The starting design is an 80-residue helical minibinder that lies against a chemotaxis protein methyltransferase from Pseudomonadota.

Target sequence: MLASPSREFPFTTQDFEKIRKLIYDYAGIALSPGKEDMVYGRLARRLRALGLNSFGDYLHRLEQGDQGEFELFTNSLTTNLTSFFREGHHFPALAELLRAQREHGGVLQLWCSASSTGEEAWSMAITACEAFDSLTPPVQIIATDLDTHVLETARAGIYSADEVEKLDPARVRRFFVRQTDGRYQLRSELKSLVSFRQLNLIAQSWNIRGPFDAIFCRNVMIYFDKPTQNRILQRFSPLLKPTGLLFVGHSENLYHATDLFKLRGKTIYQKA

Starting design: MEKKTYWELLDDLLDAFFKKFDDSVDEIYEEYGSSSLTEEEYQELLRLFAEVMDADNYDEAKEKVEKFDEYVEKLRRRLQ

The binder's first helix supplies most of the interface, running from target P5 and D37, past R42 and R45, to H89 and H250. Its second helix meets target K35, S251, N253 and Y255. All structures and binding effects described here are computed, not measured.

## Variant 1: W7->Y + F21->Y

Binder W7 rests against target P5, D37, Y40 and G41, and binder F21 against target H250 and S251. There is reason to expect that W7->Y + F21->Y makes binding much stronger than the starting design's, and this variant becomes the current lead.

Y7 hydrogen-bonds to target R7 and the P5 backbone, and Y21 to the target H250 backbone. Tyrosine probably suits these sites by combining ring packing with a hydroxyl, though neither mutation can be credited alone.

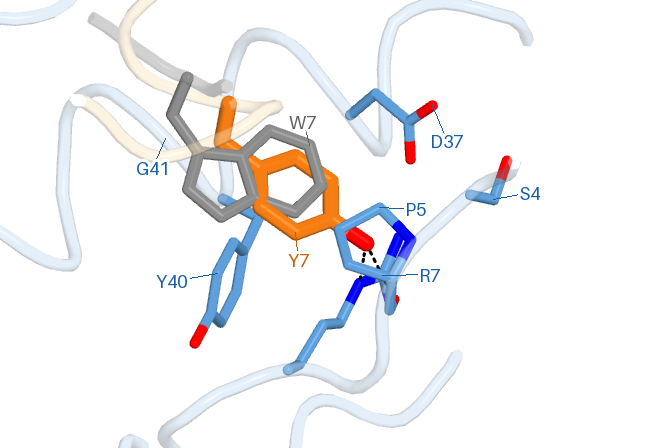
W7->Y beside target P5, R7, D37 and Y40, with the old side chain gray, the new one orange and target residues blue. Dashes in these pictures mark polar contacts in a single prediction; the discussion ignores those that don't recur across predictions.

## Variant 2: Y6->I + D15->N

Binder Y6 touches target L2 and P5, while binder D15 forms a salt bridge with target R42 and a hydrogen bond with T79. According to the prediction, Y6->I + D15->N leaves the binder about as good at holding the target, so the current lead stays.

I6 retains only target P5, and N15 hydrogen-bonds to both of the aspartate's partners. A similarly sized amide may be able to stand in for the charge.

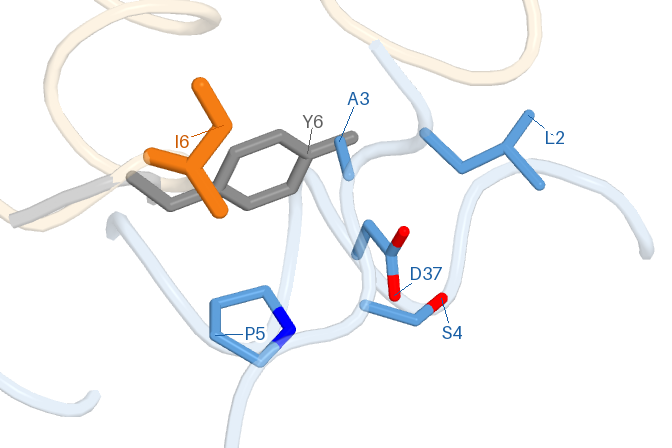
Y6->I near target L2 and P5.

## Variant 3: L46->Y

Binder L46, in the second helix, sits against target S251, E252 and N253. The predicted effect of L46->Y on binding, judged against the current lead, is a large reduction.

The variant cannot be placed reliably on the target. One possibility is that a rigid ring is too bulky for the space leucine fills.

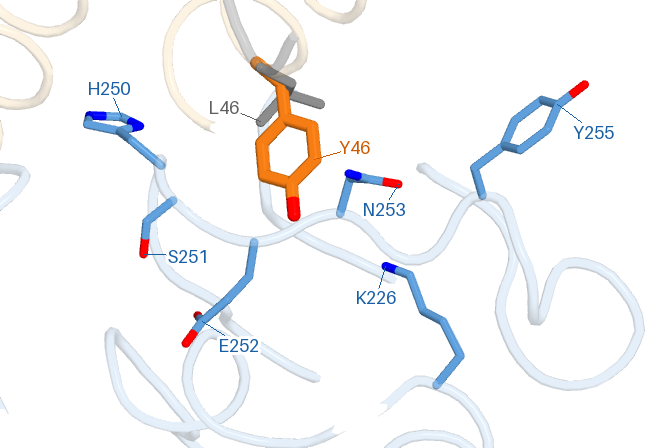
L46->Y near target S251, E252 and N253.

## Variant 4: D26->N + F49->R

Binder D26 hydrogen-bonds to target H250 and the E87 backbone, and binder F49 leans on target S251. In the model, D26->N + F49->R appears to impair binding severely.

No dependable arrangement emerges. Altering the aspartate's hydrogen bonding or putting a charge into an aromatic packing site could each be responsible.

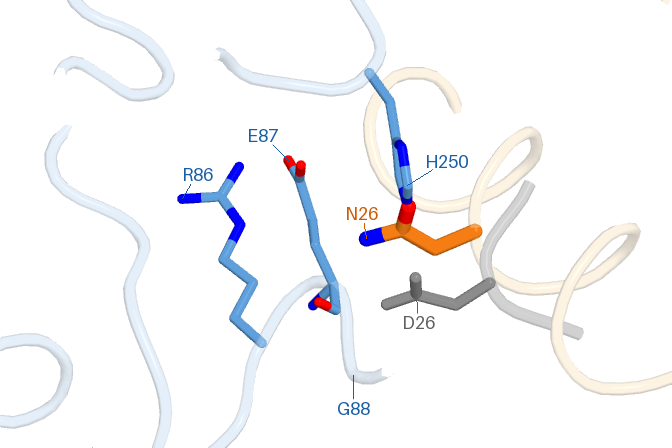
D26->N, superimposed on the current lead's pose, near target E87 and H250.

## Variant 5: L14->H + D15->Q

Midway along the first helix, L14 contacts target M38, and its neighbor D15 engages target R42 and T79. The computed affinity conferred by L14->H + D15->Q trails that of the current lead by a wide margin.

H14 only grazes target K35, and Q15 hardly engages target R42, R45 or T79. Losing a hydrophobic contact and an adjacent salt bridge together plausibly loosens this stretch.

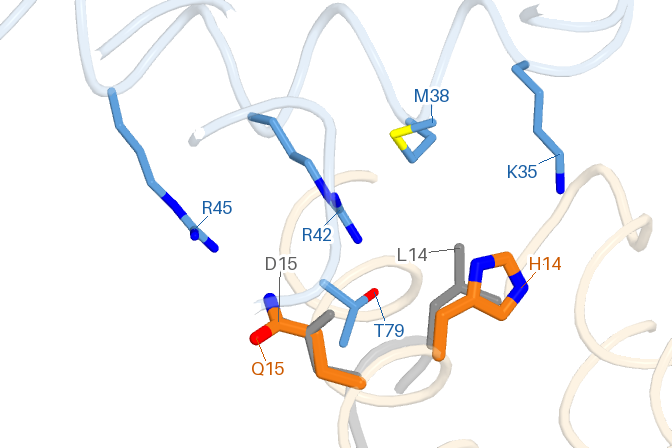
L14->H + D15->Q near target K35, M38, R42 and T79.

## Variant 6: Y7->I

Binder Y7 hydrogen-bonds to target P5 and R7 and lies against D37, Y40 and G41. The modelled interaction between the target and the Y7->I variant suffers.

I7 reaches only target D37. Short and without a hydroxyl, isoleucine seems unable to cover this broad, partly polar patch.

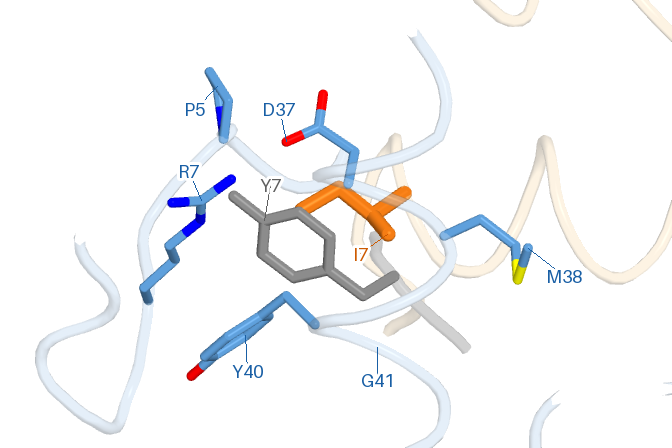
Y7->I near target P5, R7, D37 and Y40.

## Variant 7: V25->I

Binder V25, late in the first helix, touches target H250. There is reason to expect that V25->I makes binding stronger, and the mutation joins the current lead.

I25 touches the same histidine, so no new partner explains the gain. Its extra carbon may simply fill the space more snugly.

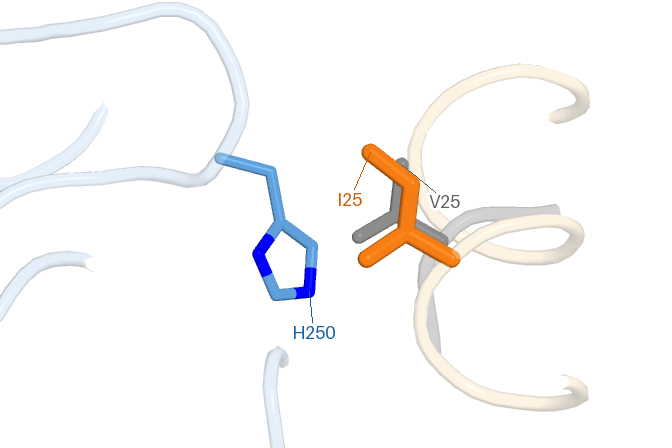
V25->I beside target H250.

## Variant 8: F18->H

Binder F18, central in the first helix, nestles against target T79 and I222. According to the prediction, F18->H makes the binder much worse at holding the target.

H18 trades those contacts for a hydrogen bond to target R86, and binder K19 loses touch with target L81. The polar link apparently cannot repay the lost hydrophobic packing.

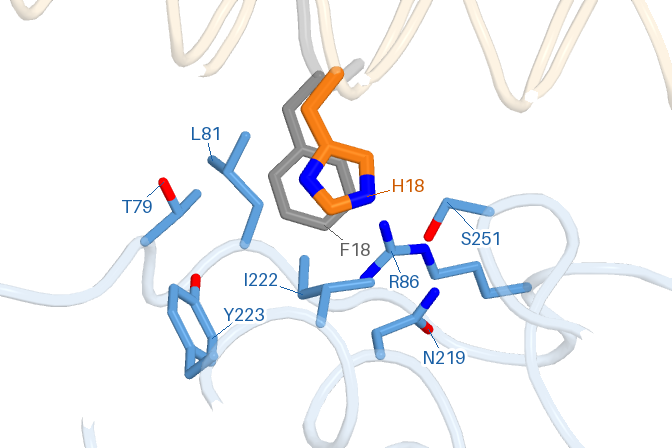
F18->H among target T79, L81, R86 and I222.

## Variant 9: D54->N

Binder D54, at the end of the second helix, only brushes target K35. The computed effect of D54->N on binding, relative to the current lead, is a large reduction.

N54 has similarly faint contact, which explains little, but binder A55 loses its backbone hydrogen bond to target K35. The negative charge may help hold this end near the lysine.

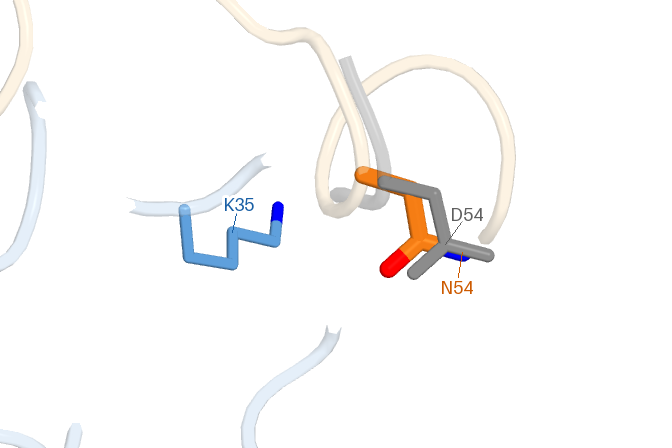
D54->N near target K35.

## Variant 10: K19->R + E39->V

Binder K19 lies against target L81, while E39, in the binder's second helix, contacts and hydrogen-bonds to target Y255. K19->R + E39->V appears to impair predicted binding greatly.

The placement is too uncertain to assign contacts. Valine's side chain cannot make the hydrogen bond and arginine is bulkier than lysine, so either change could matter.

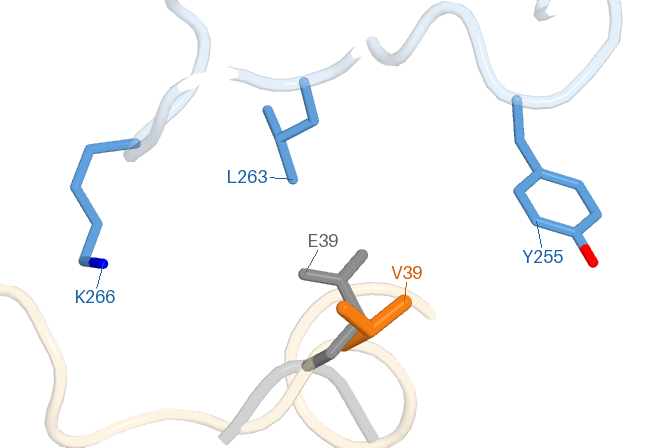
E39->V near target Y255, L263 and K266.

## Variant 11: Y7->W + M53->F

Binder Y7 covers the patch around target Y40 and hydrogen-bonds to R7, while binder M53 makes a backbone hydrogen bond to target K35. The predicted affinity conferred by Y7->W + M53->F falls far short of the current lead's.

The model finds no convincing fit. Tryptophan gives up the hydroxyl, but the starting design accommodates it, so the rigid ring at position 53 may contribute too.

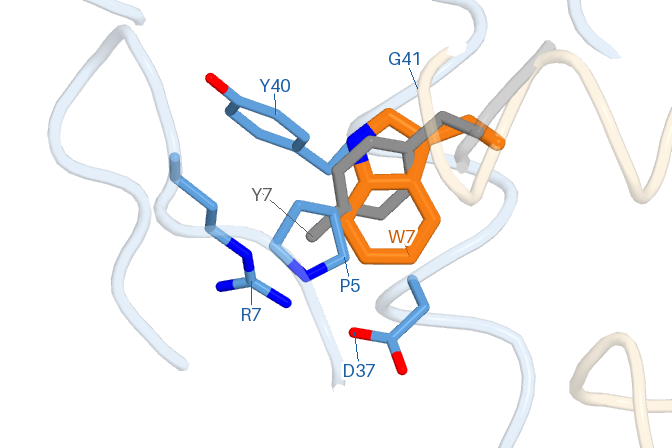
Y7->W near target P5, R7, D37 and Y40.

## Variant 12: Y29->H + L37->E

Binder Y29 spans target H89, H250 and K266, and L37, in a binder loop, makes a backbone hydrogen bond to that lysine. The computed interaction between the target and the Y29->H + L37->E variant suffers badly.

H29 retains only target K266, and E37 finds no lasting partner. The binder shifts, and its D15 loses the salt bridge to target R42, suggesting that the disturbance travels along the helix.

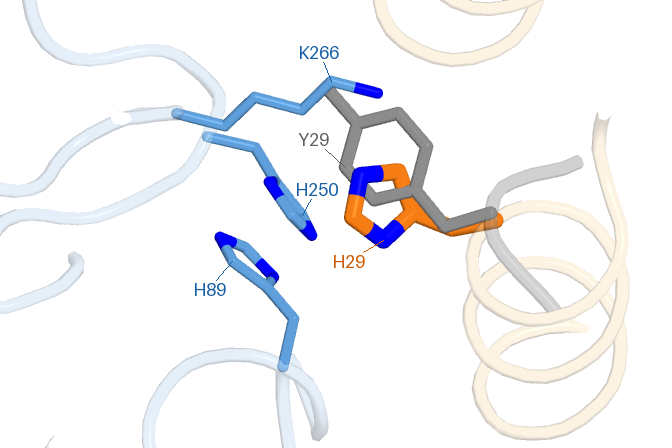
Y29->H near target H89, H250 and K266.

## Variant 13: Y29->Q

Here binder Y29, with its ring against target H89, H250 and K266, changes alone. There is reason to expect that Y29->Q makes binding much weaker.

Q29 hydrogen-bonds to target H89 but loses the packing. The site seems to favor a broad aromatic surface, consistent with the smaller histidine's reduced contact.

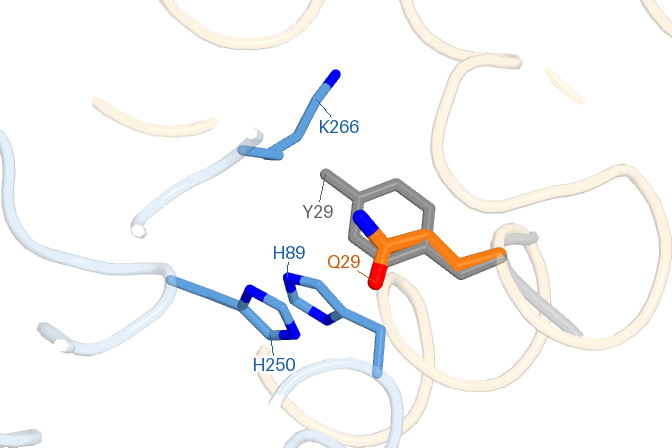
Y29->Q near target H89, H250 and K266.

## Variant 14: D11->S + D22->I

Binder D11 forms salt bridges with target R42 and R45. Binder D22 pairs with target R86 but also sits near the like-charged E87. According to the prediction, D11->S + D22->I makes the binder better at holding the target, and both mutations enter the current lead.

S11 touches target R42, I22 fits against target R86, E87 and H250, and binder E8 gains a salt bridge to target R48. Replacing repulsion with packing may outweigh the lost bridges, though the mutations are not tested separately.

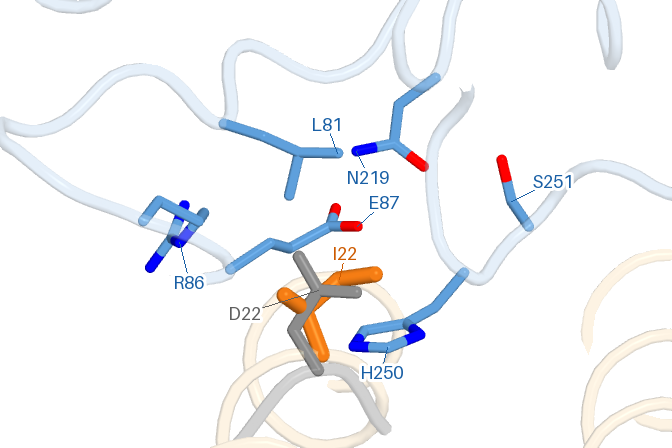
D22->I among target R86, E87 and H250.

## Variant 15: D15->L + M53->E

Binder D15 still engages target R42 and T79, and binder M53 has its backbone link to target K35. The predicted effect of D15->L + M53->E on binding, judged against the current lead, is a reduction.

E53 preserves the backbone link, while L15 touches target T79 without either polar bond. That loss is a plausible cause, although the new charge at position 53 may also count.

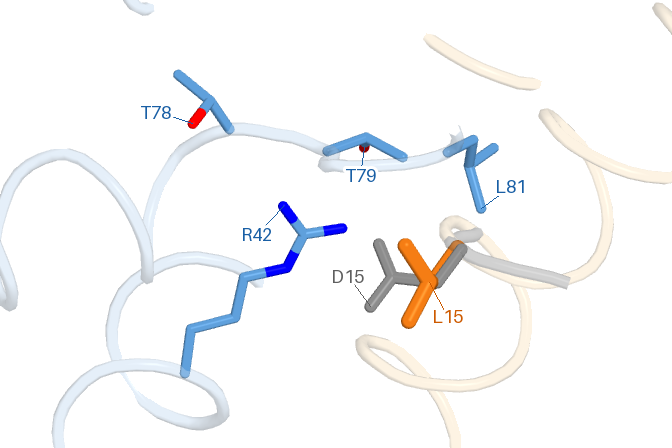
D15->L near target R42 and T79.

## Variant 16: D15->P + Y21->F

Binder D15 links target R42 and T79, and binder Y21 hydrogen-bonds to the target H250 backbone. In the computation, D15->P + Y21->F appears to impair binding sharply.

No trustworthy complex results. Proline tends to break helices and phenylalanine lacks the hydroxyl, so both may do harm.

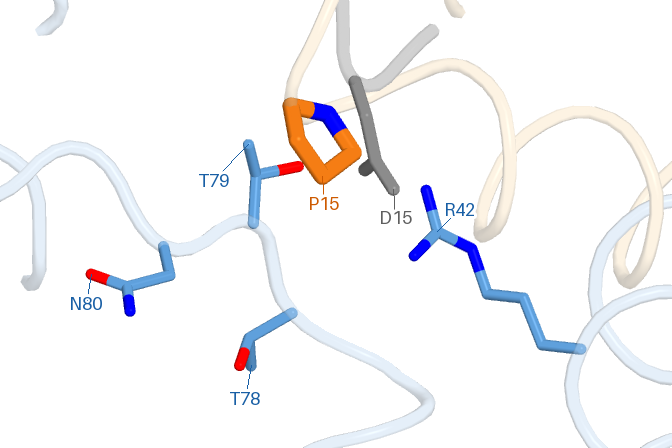
D15->P, superimposed on the current lead's pose, near target R42 and T79.

## The resulting design

Variant 14 ranks best overall. It carries W7->Y + D11->S + F21->Y + D22->I + V25->I, has a confidently modelled interface, and is predicted to bind far better than the starting design.

Final sequence: MEKKTYYELLSDLLDAFFKKYIDSIDEIYEEYGSSSLTEEEYQELLRLFAEVMDADNYDEAKEKVEKFDEYVEKLRRRLQ

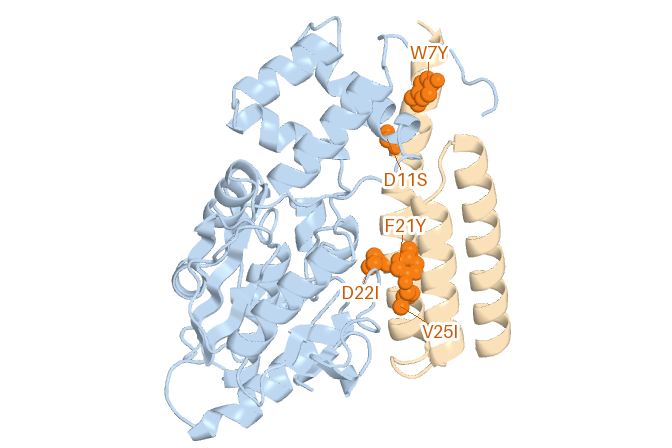
The whole final complex, with the target pale blue, the binder pale orange and side chains that differ from the start as orange spheres.

## What this target wants

The predictions favor a first helix lined with aromatic and hydrophobic side chains. Binder position 7 suits tyrosine, which both packs and hydrogen-bonds, and position 18 suits phenylalanine against target T79 and I222. Binder Y21, I22, I25 and Y29 gather around target H250, joined by a hydrogen bond from binder D26. Position 15 seems to want a short polar side chain, aspartate or perhaps asparagine, for target R42 and T79. On the second helix, the predictions favor keeping L46 and the acidic D54, with less direct support for E39 and F49.

They disfavor smaller or more polar replacements for the binder's rings at 7, 18 and 29, a bulky ring at 46, and probably proline within the first helix. A salt bridge is not always worth keeping: serine at 11 together with isoleucine at 22, beside target E87, is predicted to serve better than the two aspartates.